The binder, a nanobody, covered a surface of β-strands and neighboring loops on the preprotein translocase subunit SecB-like protein of Saprospira grandis. All structures and binding effects described here were computed, not measured.

Target sequence: MKLKLSKTIAPEFYLKHVPKATELVEAKLNLGFKQIYPSEQARRFDIQFHLNLLVPEGYELQVVYTAIFSTEEDIDEQFKTSDFPRVNAPAIAYPFLRAFVGQLSLNAGYKALLLPSINFTEFKQ

Starting nanobody, numbered sequentially rather than by an antibody scheme: QVQLQESGGGLVQAGGSLRLSCAVSGSIDGIGIMDWYRQAPGKQRELVASLLIFDRTEYADSVKGRFTITRDNAKNTVYLQMNSLKPEDTAVYYCHAQGIWFNGGNPVGNYWGQGTQVTVSS

Predicted complex (target, then binder):
């Protein structure tokens, strides 16, 4: 089954001055994600990332980032437990989140943040 | 490394309340998703409550209105307040943290506590 990434959107984010972050040796990055299956949409699912960053330049960045996918066939329970929404979709979407964060930090007047590469097979469980 | 330790389980009569605690070693700040799961004997583990960024919360339909997930960052602790308990809430409850990443490394994870038993008698 082929997945098509249709759209990405950041429905909520902030960048906030946090002077205590200057006490850090290195940035703290925390990322989670979840699948969303909207009712009445048999061929749509979303990957929603939840990102927290605390950066030694003295700021915190929090981002909700949603990647909207469509499928060629109706989504069933077998699909939901497969690697498609658990591994493939977050792997397809993550580079867009990574680019968003780099652009946002740079445009806010900081060094562009480079999120690390992620192997989503290790993230699965 | 993040480690999770649950407490607060026990035996309670139907209609009663319990508060579960999940102590987090390391900083709770920056954890993307904190969850409570439960597993009844012979059943698959199920999601009960999630605490997301921006203090968003989500609940399973079976517990909505009865359970509340909260956090106390000063104590590095996540709580599950369980009210109006029913015998069908009997399960081992697990604390779970998803997605802990550090700059300069590859810390990836779903972190689980060892669980705490909740038994609701009729």
């Amino acid at each position: 089954m082929k997945l098509k990434l249709s759209k990405t959107i950041a429905p909520e984010f902030y960048l906030k001055h946090v002077p205590k972050a200057t006490e850090l040796v290195e940035a703290k990055l925390n990322l989670g994600f979840k699948q969303i299956y909207p009712s009445e949409q048999a061929r749509r699912f979303d990957i929603q990332f939840h990102l927290n960053l605390l950066v030694p330049e003295g700021y915190e960045l929090q981002v909700v980032y949603t990647a909207i996918f469509s499928t060629e066939e109706d989504i069933d329970e077998q699909f939901k437990t497969s690697d498609f929404p658990r591994v493939n979709a977050p792997a397809i979407a993550y580079p867009f989140l990574r680019a968003f964060v780099g652009q946002l930090s740079l445009n806010a007047g900081y060094k562009a943040l480079l999120l690390p590469s992620i192997n989503f097979t290790e993230f699965k469980q | 490394q993040v480690q999770l330790q649950e407490s607060g389980g026990g035996l309670v009569q139907a209609g009663g309340s319990l508060r579960l605690s999940c102590a987090v070693s390391g900083s709770i700040d920056g954890i993307g998703i904190m969850d409570w799961y439960r597993q009844a004997p012979g059943k698959q583990r199920e999601l009960v409550a999630s605490l997301l960024i921006f203090d968003r919360t989500e609940y399973a339909d079976s517990v909505k209105g009865r359970f509340t997930i909260t956090r106390d960052n000063a104590k590095n602790t996540v709580y599950l307040q369980m009210n109006s308990l029913k015998p069908e809430d009997t399960a081992v409850y697990y604390c779970h943290a998803q997605g802990i990443w550090f700059n300069g490394g590859n810390p990836v994870g779903n972190y689980w506590g060892q669980g705490t038993q909740v038994t609701v008698s009729s």

Each round modified the parent, the best design up to that point.

In round 1, p.Phe54Tyr was computed to weaken binding. In the parent, Phe54 of CDR2 lay against target Glu12, Phe13, Tyr14, Gln62 and Val64. The variant could not be placed reliably, perhaps because this partly hydrophobic patch accommodated the added hydroxyl poorly.

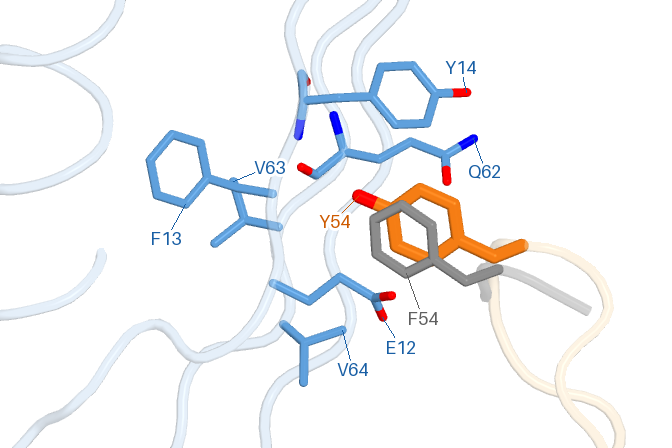
The p.Phe54Tyr change (old side chain gray, new orange) beside target Glu12, Phe13, Tyr14 and Val64 (blue). In every panel, a dashed line is a polar contact in that particular model; the text goes by what most predictions agree on, which may be fewer bonds.

In round 2, the predicted effect of p.Ile33Leu/p.Arg56Phe/p.Trp101Phe on binding was negative. Binder Ile33 had rested on target Gly32, Phe33 and His50, and Trp101 had grazed target Leu29 and Asn30. Phenylalanine could not reproduce the Arg56 salt bridge to target Glu12, but with no dependable pose the cause remained open.

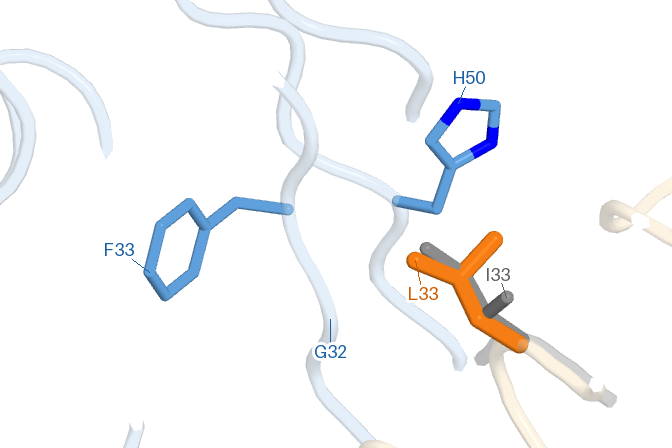
The p.Ile33Leu change with target Gly32, Phe33 and His50.

In round 3, engineering in p.Ile53Leu/p.Phe54Ser/p.Gly99Pro was expected to give the target a much looser partner. Binder Ile53 had contacted target His50, Val63 and Val64, while Gly99 skimmed target Asn30, Leu31 and Phe123. No convincing complex emerged; losing the Phe54 ring or constraining CDR3 with proline may have contributed.

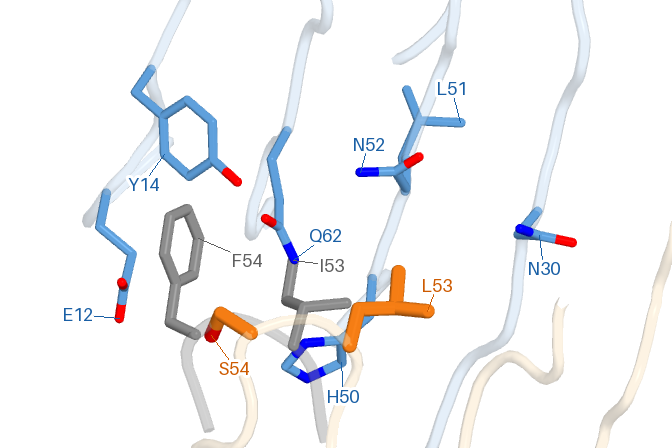
The p.Ile53Leu/p.Phe54Ser changes with target Glu12, Tyr14, His50 and Gln62.

In round 4, our calculations indicated that p.Phe54Arg disfavored complex formation. The arginine formed a salt bridge with target Glu12 and retained Tyr14, but lost Phe13, Gln62 and Val64. Charge pairing apparently could not replace the ring's broad packing.

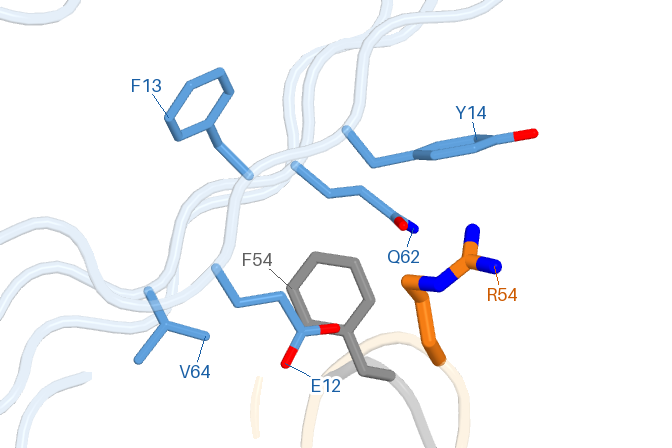
The p.Phe54Arg change with target Glu12, Tyr14 and Val64.

In round 5, p.Leu52Lys/p.Phe54Ile/p.Gly99Ala gave far weaker computed binding. The pose was uncertain, but binder Leu52 had lain against target Lys34 and His50, where another lysine might be repelled. The Phe54 ring was also removed, and a methyl added at the lightly contacting Gly99.

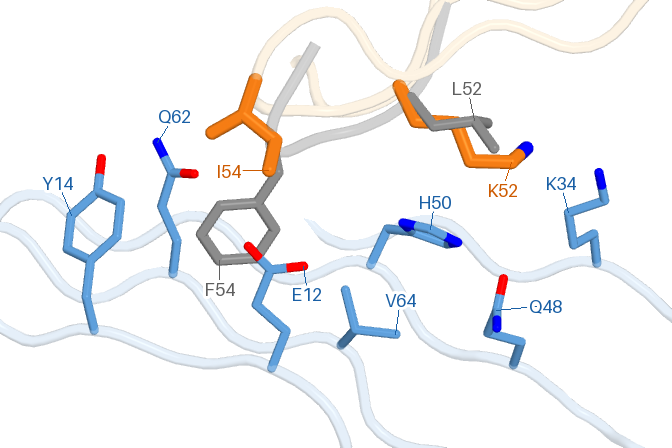
The p.Leu52Lys/p.Phe54Ile changes, overlaid on the parent's pose, with target Tyr14, Lys34 and His50.

In round 6, the modelled effect of p.Ile53His/p.Gln98Asn/p.Gly99Tyr on binding was negative. Binder His53 made a backbone hydrogen bond to target His50 but traded target Val63 and Val64 for Leu51 and Asn52. The shorter Asn98 lost glutamine's hydrogen bond to the target Phe33 backbone. New contacts, Tyr99 on target Asn30 and an Asp29 salt bridge to target Lys28, evidently did not compensate.

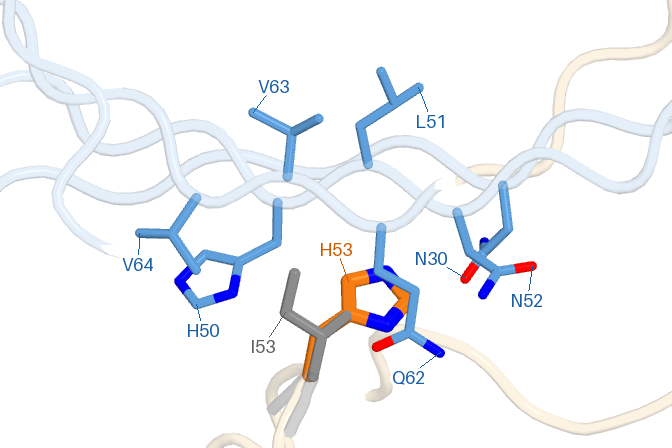
The p.Ile53His change with target His50, Leu51 and Asn52.

In round 7, p.Leu52Lys/p.Ile53Ala/p.Phe54Lys was predicted to make the binder a far looser partner. Three hydrophobic CDR2 side chains that had covered target residues including Tyr14, His50 and Val64 became charged or small. This plausibly stripped away their packing, although no reliable pose was obtained.

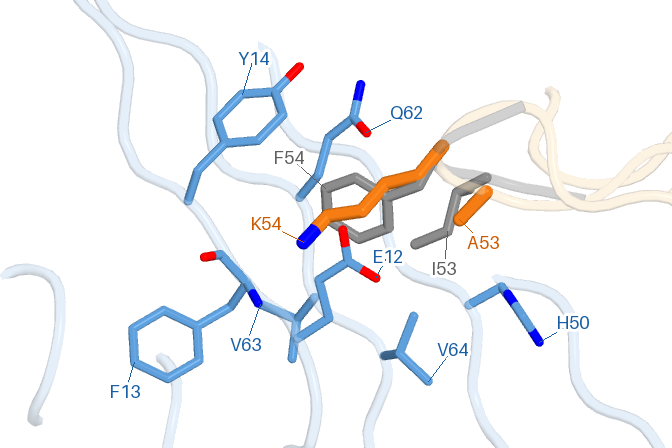
The p.Ile53Ala/p.Phe54Lys changes, overlaid on the parent's pose, with target Tyr14, His50 and Val64.

In round 8, calculations indicated that p.Gly32Met favored complex formation, and the variant became the parent. The CDR1 glycine had only brushed target Asn30, whereas methionine spread over target Asn30, Leu31, Gly32, His50 and Asn52. Its flexible, nonpolar side chain probably filled vacant space over the strands, outweighing a lost backbone hydrogen bond from binder Gly30 to target Asn30.

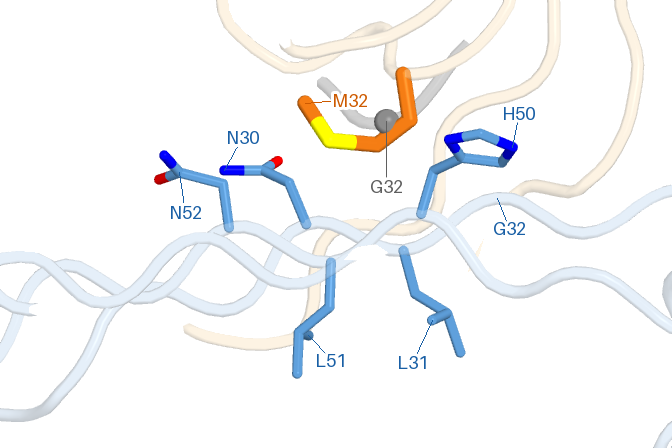
The p.Gly32Met change with target Asn30, Leu31, His50 and Asn52.

In round 9, p.Ile53Gly/p.Asn106Trp/p.Val108Pro was computed to tighten binding, and all three changes were carried forward. Binder Pro108 settled against target Glu122 and Phe123, where valine had scarcely reached Phe123. Gly53 gave up isoleucine's packing on target His50, Gln62 and Val64, and position 106 still made no persistent contact. Binder Met32 gained target Leu51, and Asn103 hydrogen-bonded to the target Ala27 backbone. No single change could be credited.

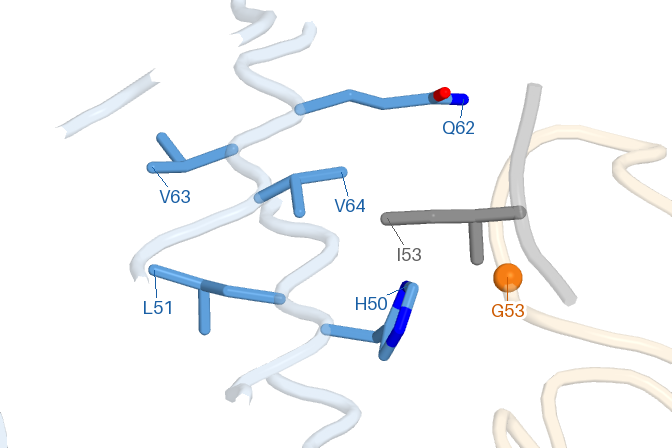
The p.Ile53Gly change with target His50, Gln62 and Val64.

In round 10, the predicted effect of p.Asn110Tyr on binding was negative. Tyrosine turned marginal contacts with target Phe123 and Gln125 into packing and added a backbone hydrogen bond with target Lys124, gains that did not explain the result. Elsewhere, binder Phe54 exchanged target Val64 for Asn52, a possible cost.

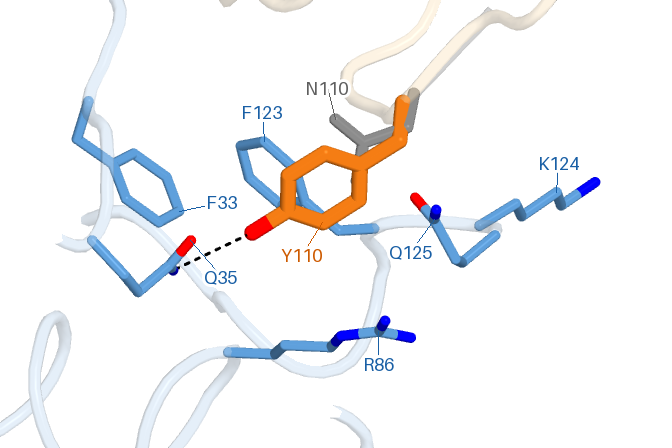
The p.Asn110Tyr change with target Phe123, Lys124 and Gln125.

In round 11, introducing p.Ile33Val/p.Asp35Leu/p.Gly109Leu was expected to yield a much looser partner. Binder Asp35 had formed a salt bridge with target Lys34, which leucine could not supply. Ile33 had also contacted that lysine, and Gly109 had grazed target Glu122 and Phe123. The variant's placement was uncertain, leaving the lost charge pair only a candidate explanation.

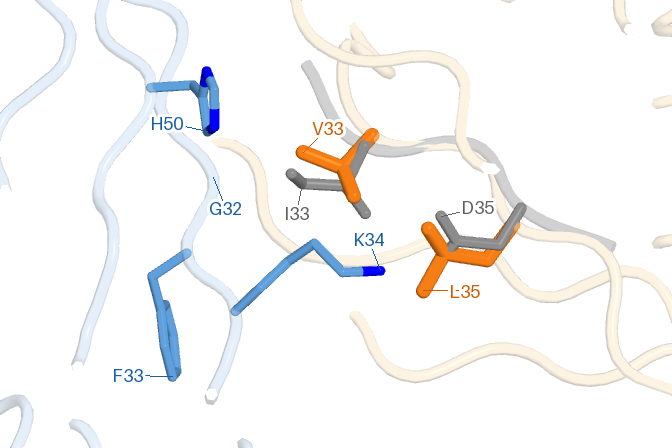
The p.Ile33Val/p.Asp35Leu changes, overlaid on the parent's pose, with target Gly32, Lys34 and His50.

In round 12, our calculations indicated that p.Gly30Arg/p.Pro107Arg/p.Gly109Ile favored complex formation, making this variant the parent. Where glycine had skimmed target Asn30, the long Arg30 side chain reached and hydrogen-bonded to target Asn52. Arg107 and Ile109 hardly met the target. However, binder Trp106 now lay on target Leu29 and Leu31, and Glu58 on target Ile36, while Gln98 loosened from target Phe33 and Phe123. CDR3 may have rearranged to bury its tryptophan.

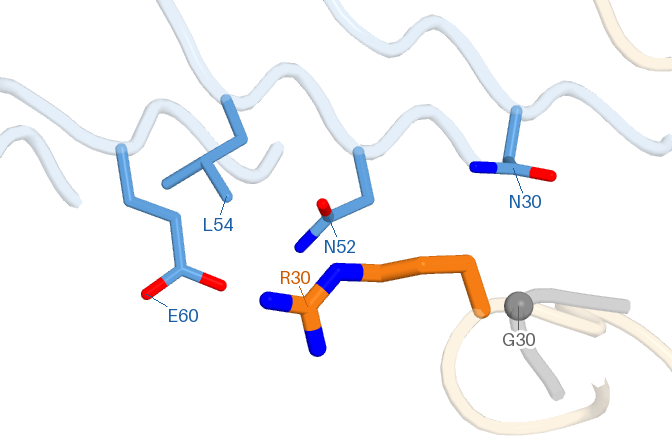
The p.Gly30Arg change with target Asn30, Asn52, Leu54 and Glu60.

In round 13, p.Gln98Phe/p.Phe102Trp/p.Trp106Tyr gave much weaker computed binding. Binder Phe98 and Trp102 both added packing. Tyr106, however, lost tryptophan's contacts with target Leu29, Leu31 and Pro116 and its hydrogen bonds to the Pro116 and Ser117 backbone, bonding instead to target Asn119 and Glu122. The larger indole probably suited this hydrophobic patch better, although that change was not isolated.

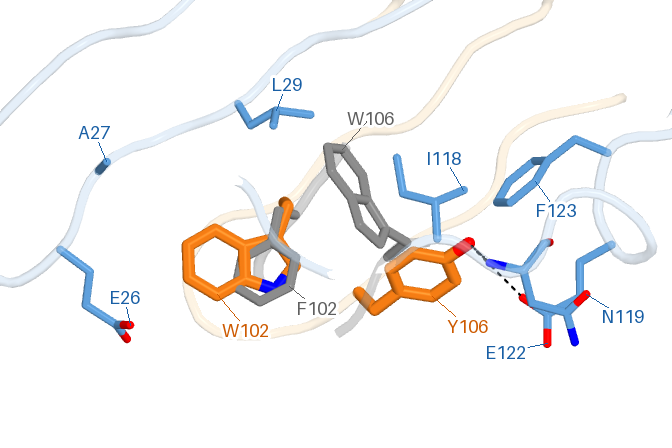
The p.Phe102Trp/p.Trp106Tyr changes with target Leu29, Ile118, Glu122 and Phe123.

In round 14, the modelled effect of p.Ser50Leu/p.Leu52Val/p.Phe102Ser on binding was strongly negative. The changes removed the hydroxyl that bonded binder Ser50 to target Lys34, shortened Leu52 beside that lysine, and took the Phe102 ring off target Leu29 and Pro116. Any of these might have mattered, and no trustworthy pose was found.

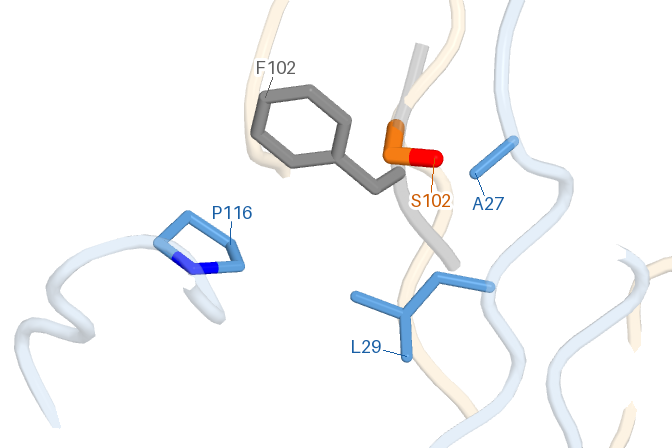
The p.Phe102Ser change with target Ala27, Leu29 and Pro116.

In round 15, p.Gly53Asp was predicted to leave the target with a far looser partner. Aspartate contacted target His50 and hydrogen-bonded to Gln62, but glycine's backbone hydrogen bond to His50 disappeared. Binder Met32 and Phe54 lost target Gln62 and Val63, respectively, suggesting that the carboxylate disturbed its neighbors' packing.

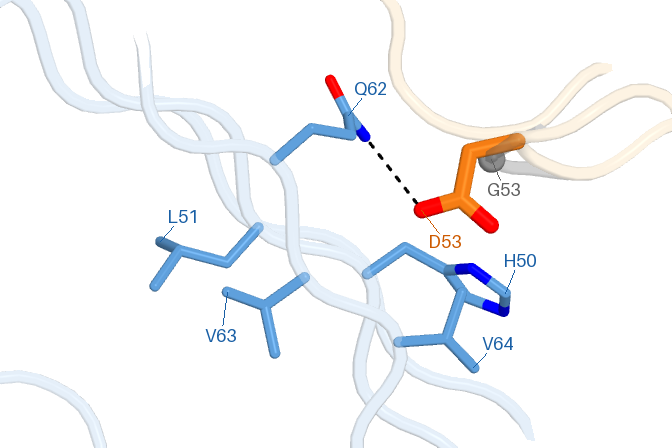
The p.Gly53Asp change with target His50, Gln62 and Val63.

In round 16, calculations indicated that p.Ile33Val/p.Glu58Asp/p.Pro108Tyr disfavored complex formation. Binder Val33 no longer reached target Phe33, nor Asp58 target Ile36, and Gly53 lost its bond to target His50. Tyr108 added target Glu122, apparently too little to offset these losses.

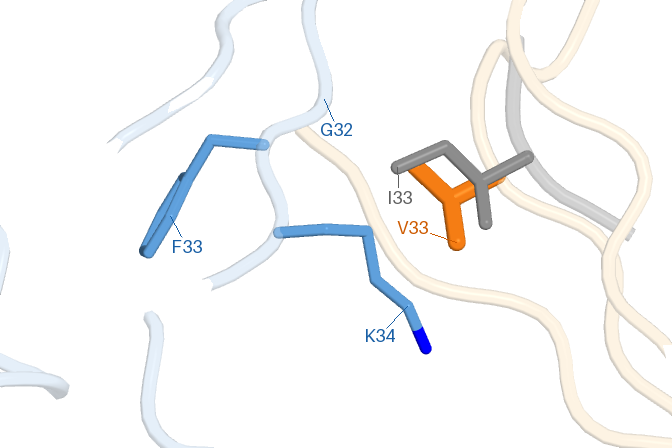
The p.Ile33Val change with target Gly32, Phe33 and Lys34.

In round 17, p.Arg107Val was computed to weaken binding greatly. Both side chains merely brushed target Phe123, so local contacts offered no explanation. The effect may have been indirect, since binder Met32, Asp35 and Gly53 lost interactions with target Gln62, Lys34 and His50, respectively.

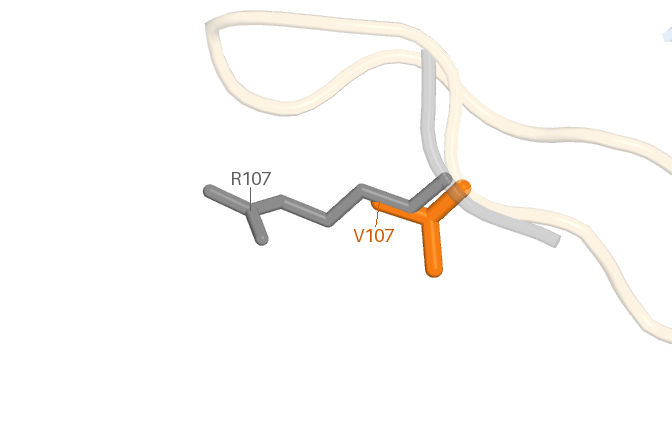
The p.Arg107Val change, with no target residue near enough to draw.

In round 18, the predicted effect of p.Phe54Trp on binding was strongly negative. Phenylalanine had spanned target Glu12 to Tyr14 and Gln62 to Val64, whereas tryptophan contacted only Glu60 and Gln62, and neighboring binder Gly53 lost its bond to target His50. The indole was probably too large for the site.

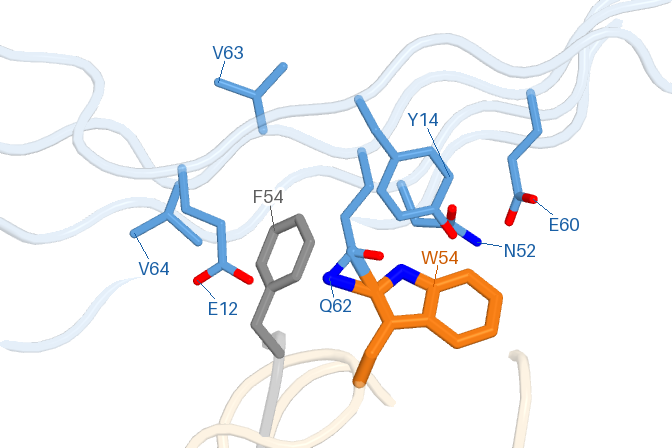
The p.Phe54Trp change with target Tyr14, Glu60, Gln62 and Val64.

The best design came from round 12 and carried p.Gly30Arg/p.Gly32Met/p.Ile53Gly/p.Asn106Trp/p.Pro107Arg/p.Val108Pro/p.Gly109Ile. It was predicted to bind far better than the starting nanobody, with a confidently modelled interface.

Final sequence: QVQLQESGGGLVQAGGSLRLSCAVSGSIDRIMIMDWYRQAPGKQRELVASLLGFDRTEYADSVKGRFTITRDNAKNTVYLQMNSLKPEDTAVYYCHAQGIWFNGGWRPINYWGQGTQVTVSS

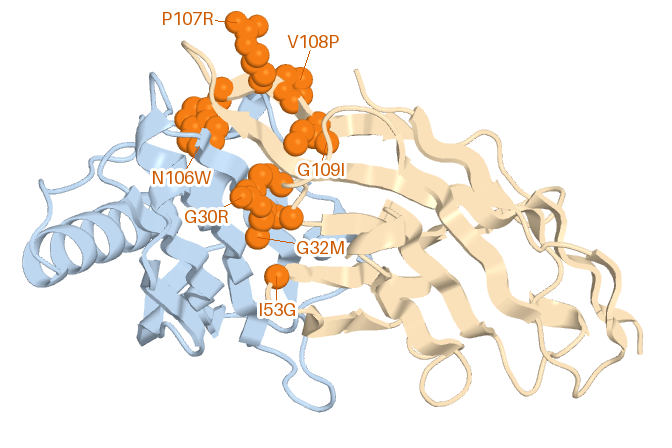
The final complex, with the target pale blue, the binder pale orange and side chains differing from the start as orange spheres.

Overall, the predictions favored nonpolar packing across the target's strands, supported by polar anchors. The clearest preferences were a long, flexible methionine at binder position 32 and phenylalanine at 54, where tyrosine, arginine and tryptophan each fared worse. Around them, binder Ile33 and Leu52 flanked target Lys34, which also paired with acidic Asp35 and the Ser50 hydroxyl of the binder. Binder Arg30 and Arg56 engaged target Asn52 and Glu12, respectively. In CDR3, Ile100 and Phe102 formed backbone hydrogen bonds with target Leu31 and Leu29, and with Trp106 and Pro108 covered the hydrophobic surface extending to target Pro116, Ile118 and Phe123.

The predictions argued against aspartate in place of binder Gly53, valine in place of Arg107, and tyrosine at 110. Less directly, combined changes argued against lysines in the hydrophobic part of CDR2, removing the partners of target Lys34, and shrinking binder residues 33, 102 or 106.